This site on a DUF6924 domain-containing protein from Actinomycetes mixes greasy side chains with charged groups and backbone atoms. A binder must cover the former while replacing any hydrogen bonds to water that it takes from the latter.

Target sequence: MLDADETVPLVRTDFSDDAWATTCAQVALPRHFSEGDIRIATVEPADNAAYAGLTAAHLVTLVPADAEYAILLVADNATTESAEHHVLVVDLDDDDLDNRGRSFRATPSAIPEIETNLSLANVDWEHFADSAGDDGVVRPMLAEMTPGSVPPAAD

Starting two-helix minibinder, the first lead: REEEEREDEFELIFRYFERLFKRVYEKRMKKFEEEGGGDEEKMEKFMRRFMRARRRFYRKIGGLR

The predicted pose of the binder on its target:
Amino acid sequence: MLDADETVPLVRTDFSDDAWATTCAQVALPRHFSEGDIRIATVEPADNAAYAGLTAAHLVTLVPADAEYAILLVADNATTESAEHHVLVVDLDDDDLDNRGRSFRATPSAIPEIETNLSLANVDWEHFADSAGDDGVVRPMLAEMTPGSVPPAAD
Amino acid sequence: REEEEREDEFELIFRYFERLFKRVYEKRMKKFEEEGGGDEEKMEKFMRRFMRARRRFYRKIGGLR
């Protein structure tokens, strides 16, 4: 059973290697977009071997009825095998059970915006799901500024 | 130095989220008014999710200090 009181769970289902630690760090990293635009996801790692190999559909059944989060994140085998460590974003829609359990993949860099806006009910699911690239992965639309990144001098 | 930069980053994150909360709330209130205050159940669900998300954010940001 997943925790009802935590922030959005990032659930580990692939235990075949150590990509998990990198994935967690990337999801938790404050992301710098335009000047003064720094976003962070409210996410909690769920690293329990009992979740190994579970599907998103199964994980949804483990969400308590009184859970406070609106989405679930899954680091699965596809996360491990991808260079970008993209994670599965799972809808926990309580209003339309036909929508509950639907999913898309997103890079860790996109998670702060996705988590925040879906948690606040600011946008519809389709806002992000329809923005996926040709490979089905949702990425930030704005260029990310890394803190140590300095553009070449314009001489 | 590092603590000073962390305080600046904290302030920027805090300000971003405060602006976001205000924008989301105002947008939803405007939509509710344009619909004649029609769907009170939908509004109540929004307020519950909004307040939960806002509470989770403050809990998370409190851990960054």

All structures and outcomes here are model predictions, untested by experiment. Residues are the binder's unless assigned to the target, and substitutions carry forward only when a variant becomes the current lead.

## Trial 1

Q: Is predicted binding preserved, improved or reduced following Leu20→Phe, Val24→Ile, Phe57→Met and Lys60→Arg?

A: Reduced. Leu20 and Val24 originally cover target Leu120, and Lys60 meets target Thr42. The variant cannot be placed reliably, leaving the cause unclear.

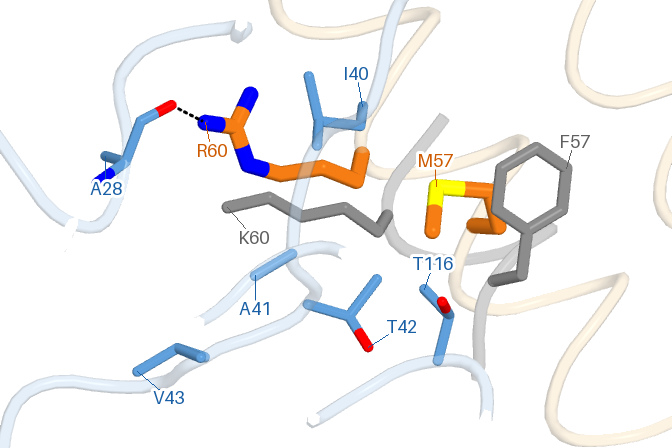
Lys60→Arg and Phe57→Met near target Ile40, Thr42 and Thr116, with old side chains gray, new ones orange and target residues blue. Dashes in these pictures mark polar contacts in a single prediction; the text follows the consensus of the predictions, so the two can differ.

## Trial 2

Q: Does modelled binding get worse or better with Leu12→Met, Arg49→Val, Arg55→Asn and Arg56→His?

A: Worse, most likely. The original arginines bond to target Leu118, Glu68 and Ser119. Losing them together may matter, but the new arrangement is uncertain.

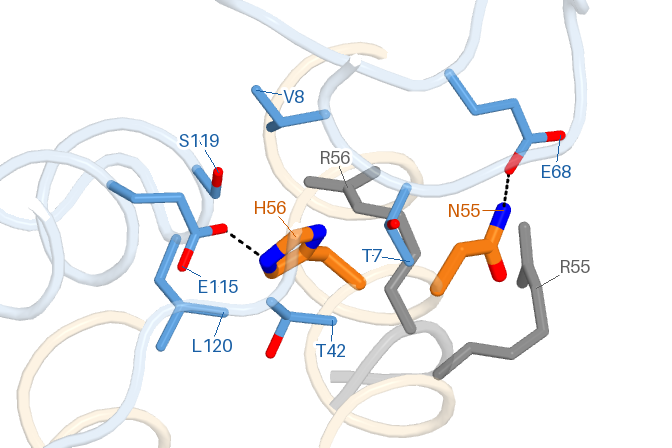
Arg56→His and Arg55→Asn near target Thr7, Glu68 and Ser119.

## Trial 3

Q: Evaluate Arg56→Leu: better predicted binder, worse or equivalent?

A: Better, and it becomes the current lead. Leucine still touches target Thr7 but gives up hydrogen bonds to target Ser119 and the Glu68 backbone. Salt bridges from Arg48 to target Glu68 and Arg49 to target Asp94 may compensate.

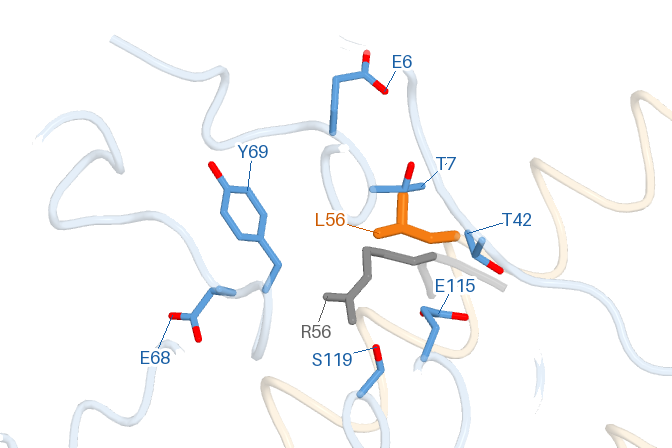
Arg56→Leu near target Thr7, Glu68 and Ser119.

## Trial 4

Q: Do Ile13→Leu, Phe17→Met, Arg48→Pro and Phe57→Gln improve predicted affinity?

A: No, it drops sharply, and no dependable structure emerges. Proline cannot keep Arg48's salt bridge to target Glu68 and may disrupt the second helix, though its effect is not isolated.

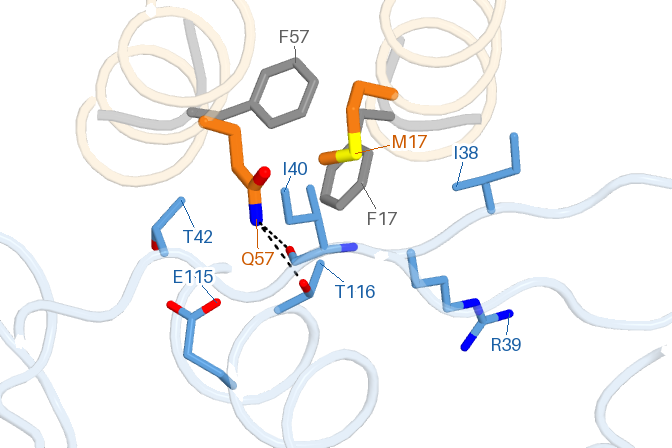
Phe57→Gln and Phe17→Met near target Ile40 and Thr116.

## Trial 5

Q: Is Ile13→Thr predicted to bind worse than the current lead?

A: Yes, far worse. Isoleucine spans target Ile38 and Ile40; threonine reaches only Ile40, which Phe57 stops touching. A small polar residue probably covers this greasy patch poorly.

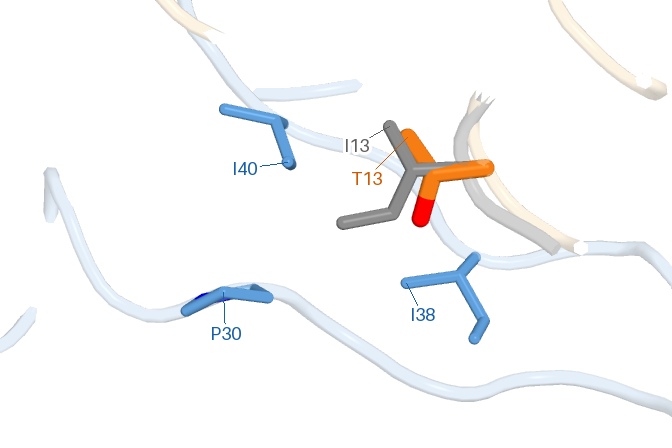
Ile13→Thr near target Ile38 and Ile40.

## Trial 6

Q: Do Phe46→Tyr, Phe57→Tyr, Arg59→Met and Leu64→Tyr make a better or worse predicted binder?

A: A much worse one. Tyr57 hydrogen-bonds to target Glu115 and Tyr64 covers target Pro30 and Ile40. However, Met59 forfeits the salt bridge to target Glu6, and Ile13 leaves target Ile40. Added contacts do not guarantee a gain.

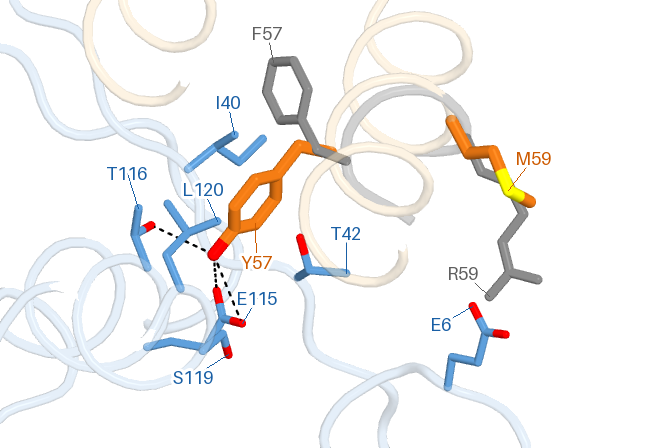
Phe57→Tyr and Arg59→Met near target Glu6, Glu115 and Thr116.

## Trial 7

Q: Is predicted binding preserved, improved or reduced following Glu9→Asp?

A: Preserved. The shorter acid still touches target Ile38 but loses the hydrogen bond to target His32, which therefore seems dispensable.

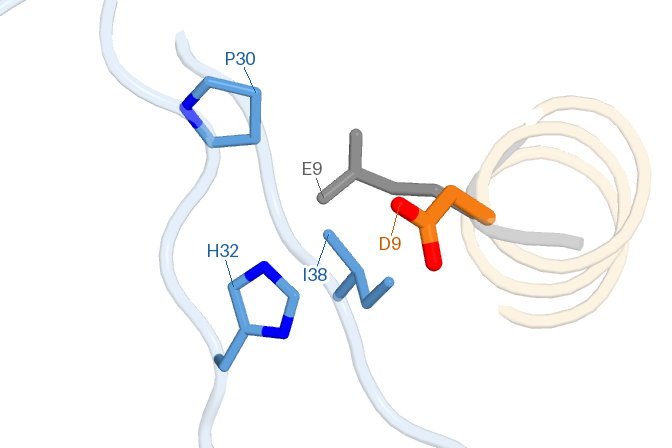
Glu9→Asp near target His32 and Ile38.

## Trial 8

Q: Does modelled binding get worse or better with Phe17→Trp?

A: Much worse, most likely. Phenylalanine lies against target Ile40 and Thr116; tryptophan keeps only Thr116. Glu9 and Phe57 also lose contacts, suggesting the larger ring disturbs the surrounding fit.

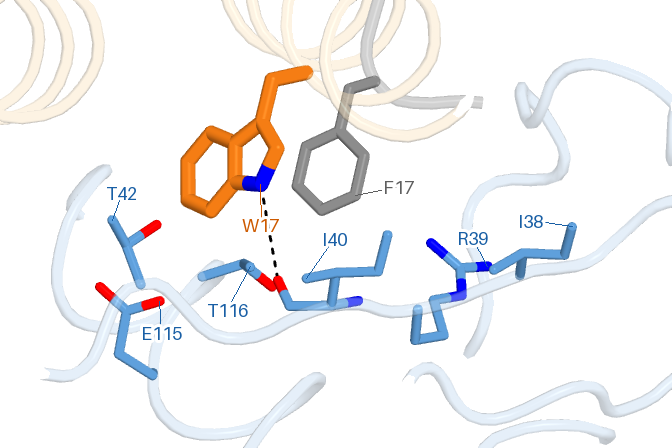
Phe17→Trp near target Ile40 and Thr116.

## Trial 9

Q: Evaluate Glu9→Met: better predicted binder, worse or equivalent?

A: Equivalent. Methionine trades the bond to target His32 for contact with target Pro30 and keeps target Ile38. This position apparently tolerates quite different chemistries.

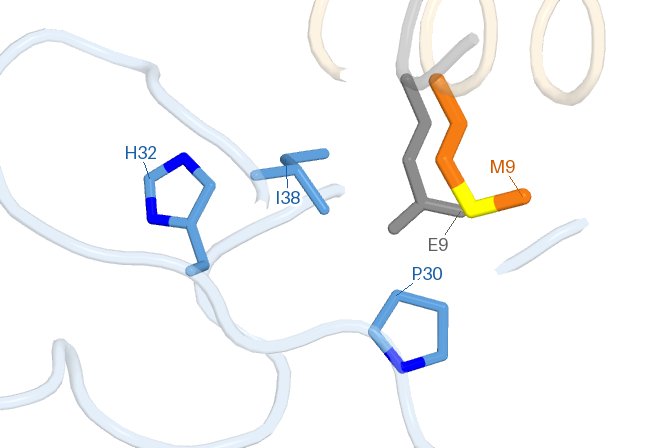
Glu9→Met near target Pro30, His32 and Ile38.

## Trial 10

Q: Does Tyr16→Ser improve predicted affinity?

A: Yes, and the variant becomes the current lead. Tyrosine rests on target Asp37 and Arg39. Serine retains a hydrogen bond to Arg39 and adds one to the target Ile38 backbone, while Arg19 bonds to the target Gly36 backbone. A small hydroxyl side chain may let the helix approach this strand more closely.

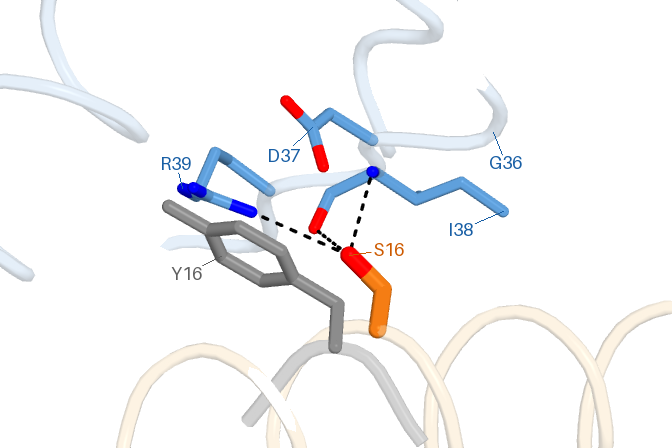
Tyr16→Ser near target Gly36, Asp37, Ile38 and Arg39.

## Trial 11

Q: Is the variant with Leu12→Phe, Ser16→Asn, Phe17→Tyr and Lys45→Phe predicted to bind worse than the current lead?

A: Yes, worse. Asn16 shifts its backbone bond from target Ile38 to Gly36, and Tyr17 gains hydrogen bonds to target Thr116 and the Ile40 backbone. Phe45 loses the salt bridges to target Asp94 and Asp95. Any of these could contribute.

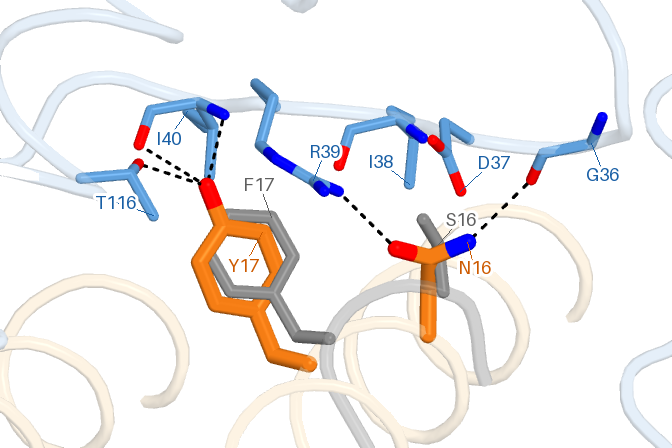
Ser16→Asn and Phe17→Tyr near target Gly36, Ile38, Ile40 and Thr116.

## Trial 12

Q: Do Glu9→Arg, Ile13→Val, Leu20→Gln and Arg59→Lys make a better or worse predicted binder?

A: A far worse one. Polar Gln20 only grazes target Arg39 and Leu120, where leucine sat snugly, and Lys59 loses the salt bridge to target Glu6. Both are plausible costs, neither isolated.

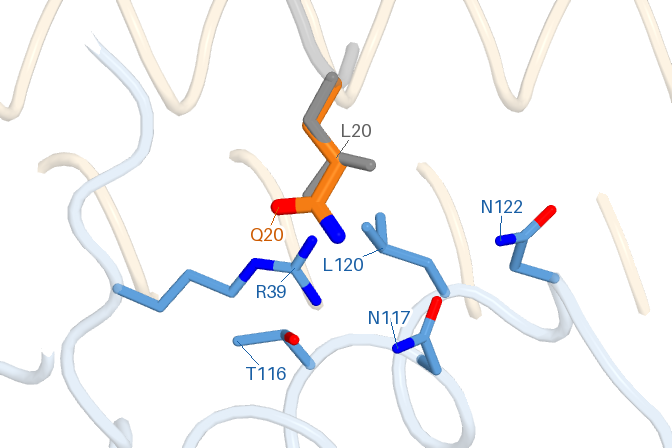
Leu20→Gln near target Arg39, Thr116 and Leu120.

## Trial 13

Q: Is predicted binding preserved, improved or reduced following Phe17→Leu, Arg19→His, Leu20→Met and Lys27→Leu?

A: Greatly reduced, with no trustworthy placement. The substitutions alter the nonpolar core and remove the side chains bonding to target Asp37 and Asn122, so blame cannot be assigned.

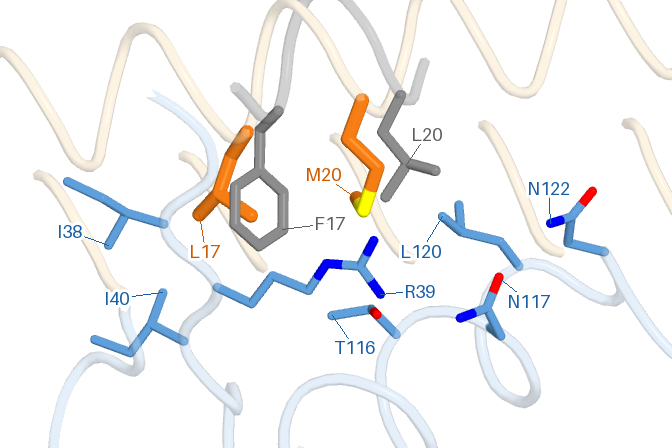
Leu20→Met and Phe17→Leu near target Arg39, Ile40 and Leu120.

## Trial 14

Q: Does modelled binding get worse or better with Phe46→Ile?

A: Most likely neither. Both residues merely brush target Ala121, so the ring seems to add little.

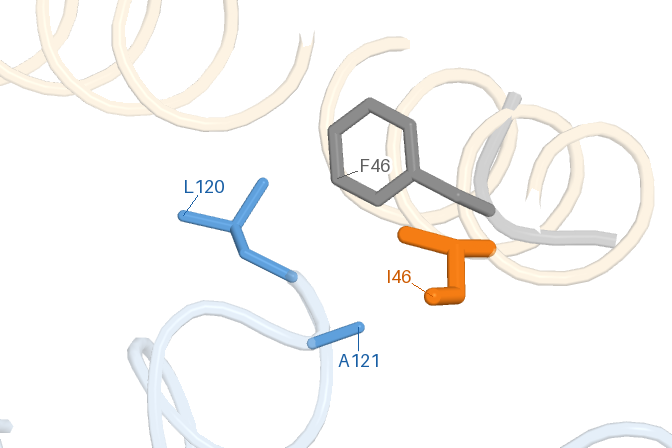
Phe46→Ile near target Leu120 and Ala121.

## Trial 15

Q: Evaluate Ile13→Phe: better predicted binder, worse or equivalent?

A: Much worse. Both residues touch target Pro30 and Ile38, so the contacts do not explain it. The rigid ring may fit awkwardly.

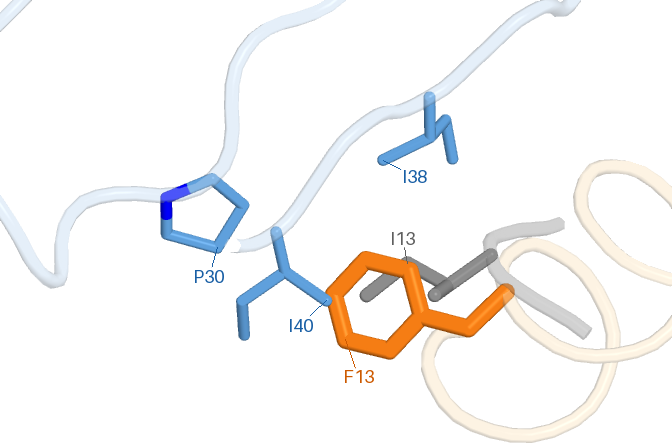
Ile13→Phe near target Pro30, Ile38 and Ile40.

## Trial 16

Q: Does Leu12→Met improve predicted affinity?

A: No, it holds steady. Methionine lies against target Ile38, which leucine only skims, but this extra contact brings no evident benefit.

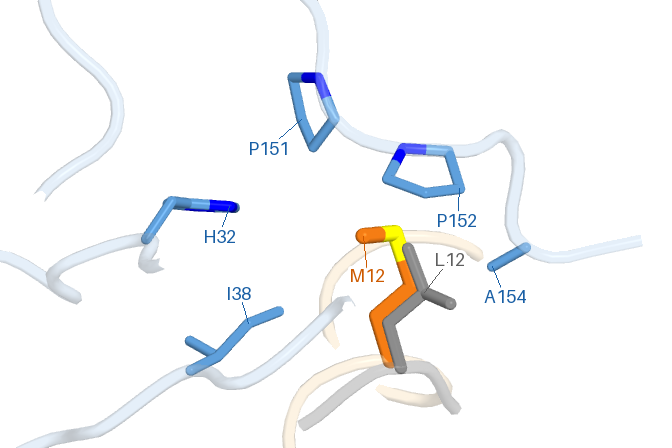
Leu12→Met near target His32 and Ile38.

## Trial 17

Q: Is the variant with Glu9→Ile, Ile13→Leu, Phe57→Gln and Leu64→Tyr predicted to bind worse than the current lead?

A: No, it is better and becomes the current lead. Ile9 makes no lasting contact, Leu13 spans target Ile38 and Ile40, and Tyr64 covers target Pro30 and Ile40. Gln57 leaves target Ile40 to meet target Leu120 and hydrogen-bond to the Thr116 backbone. Credit belongs to the set, although Leu13, Gln57 and Tyr64 each appeared earlier in losing combinations.

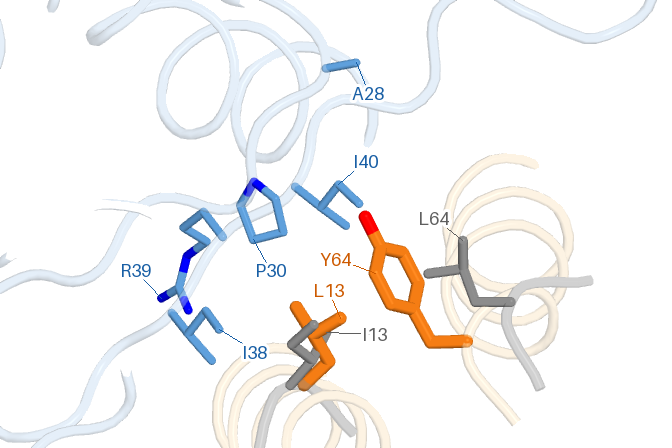
Ile13→Leu and Leu64→Tyr near target Pro30, Ile38 and Ile40.

## Trial 18

Q: Does Leu20→Phe make a better or worse predicted binder?

A: A far worse one. The ring keeps target Arg39 and Leu120 and adds Thr116 and Asn117, but Ser16 loses its bond to target Arg39 and Arg19 its salt bridge to target Asp37. The bulk may displace these neighbours.

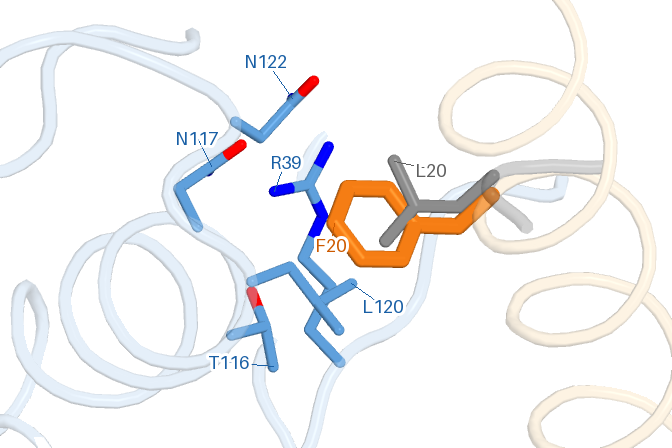
Leu20→Phe near target Arg39, Thr116, Asn117 and Leu120.

## What the predictions favor

The best design comes from trial 17, with a confidently modelled interface and far better predicted binding than the start. It carries Glu9→Ile, Ile13→Leu, Tyr16→Ser, Arg56→Leu, Phe57→Gln and Leu64→Tyr.

Final sequence: REEEEREDIFELLFRSFERLFKRVYEKRMKKFEEEGGGDEEKMEKFMRRFMRARRLQYRKIGGYR

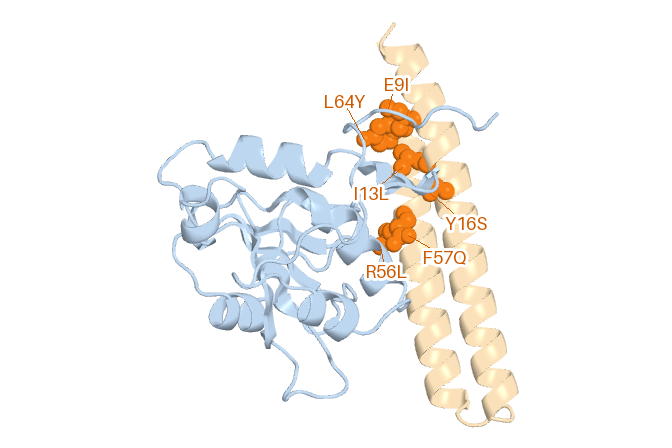
The final complex, with the target pale blue, the binder pale orange and side chains differing from the start as orange spheres.

The predictions favor closely fitted nonpolar side chains on the target's Ile38, Ile40 and Leu120: leucine or isoleucine at 13, phenylalanine at 17 and leucine at 20, supported by Phe21, Phe50, Ala53 and Tyr64. They prefer small, hydrogen-bonding serine to tyrosine at 16, and leucine to arginine at 56.

Around this core, Gln57 bonds to target Thr116 and Lys27 to target Asn122. Positive side chains at 19, 45, 48, 52 and 59 meet the target's acids, though none is tested alone. Positions 9, 12 and 46 appear tolerant.

The predictions argue against extra aromatic bulk at 13, 17 or 20, threonine at 13 and, less certainly, proline within the second helix.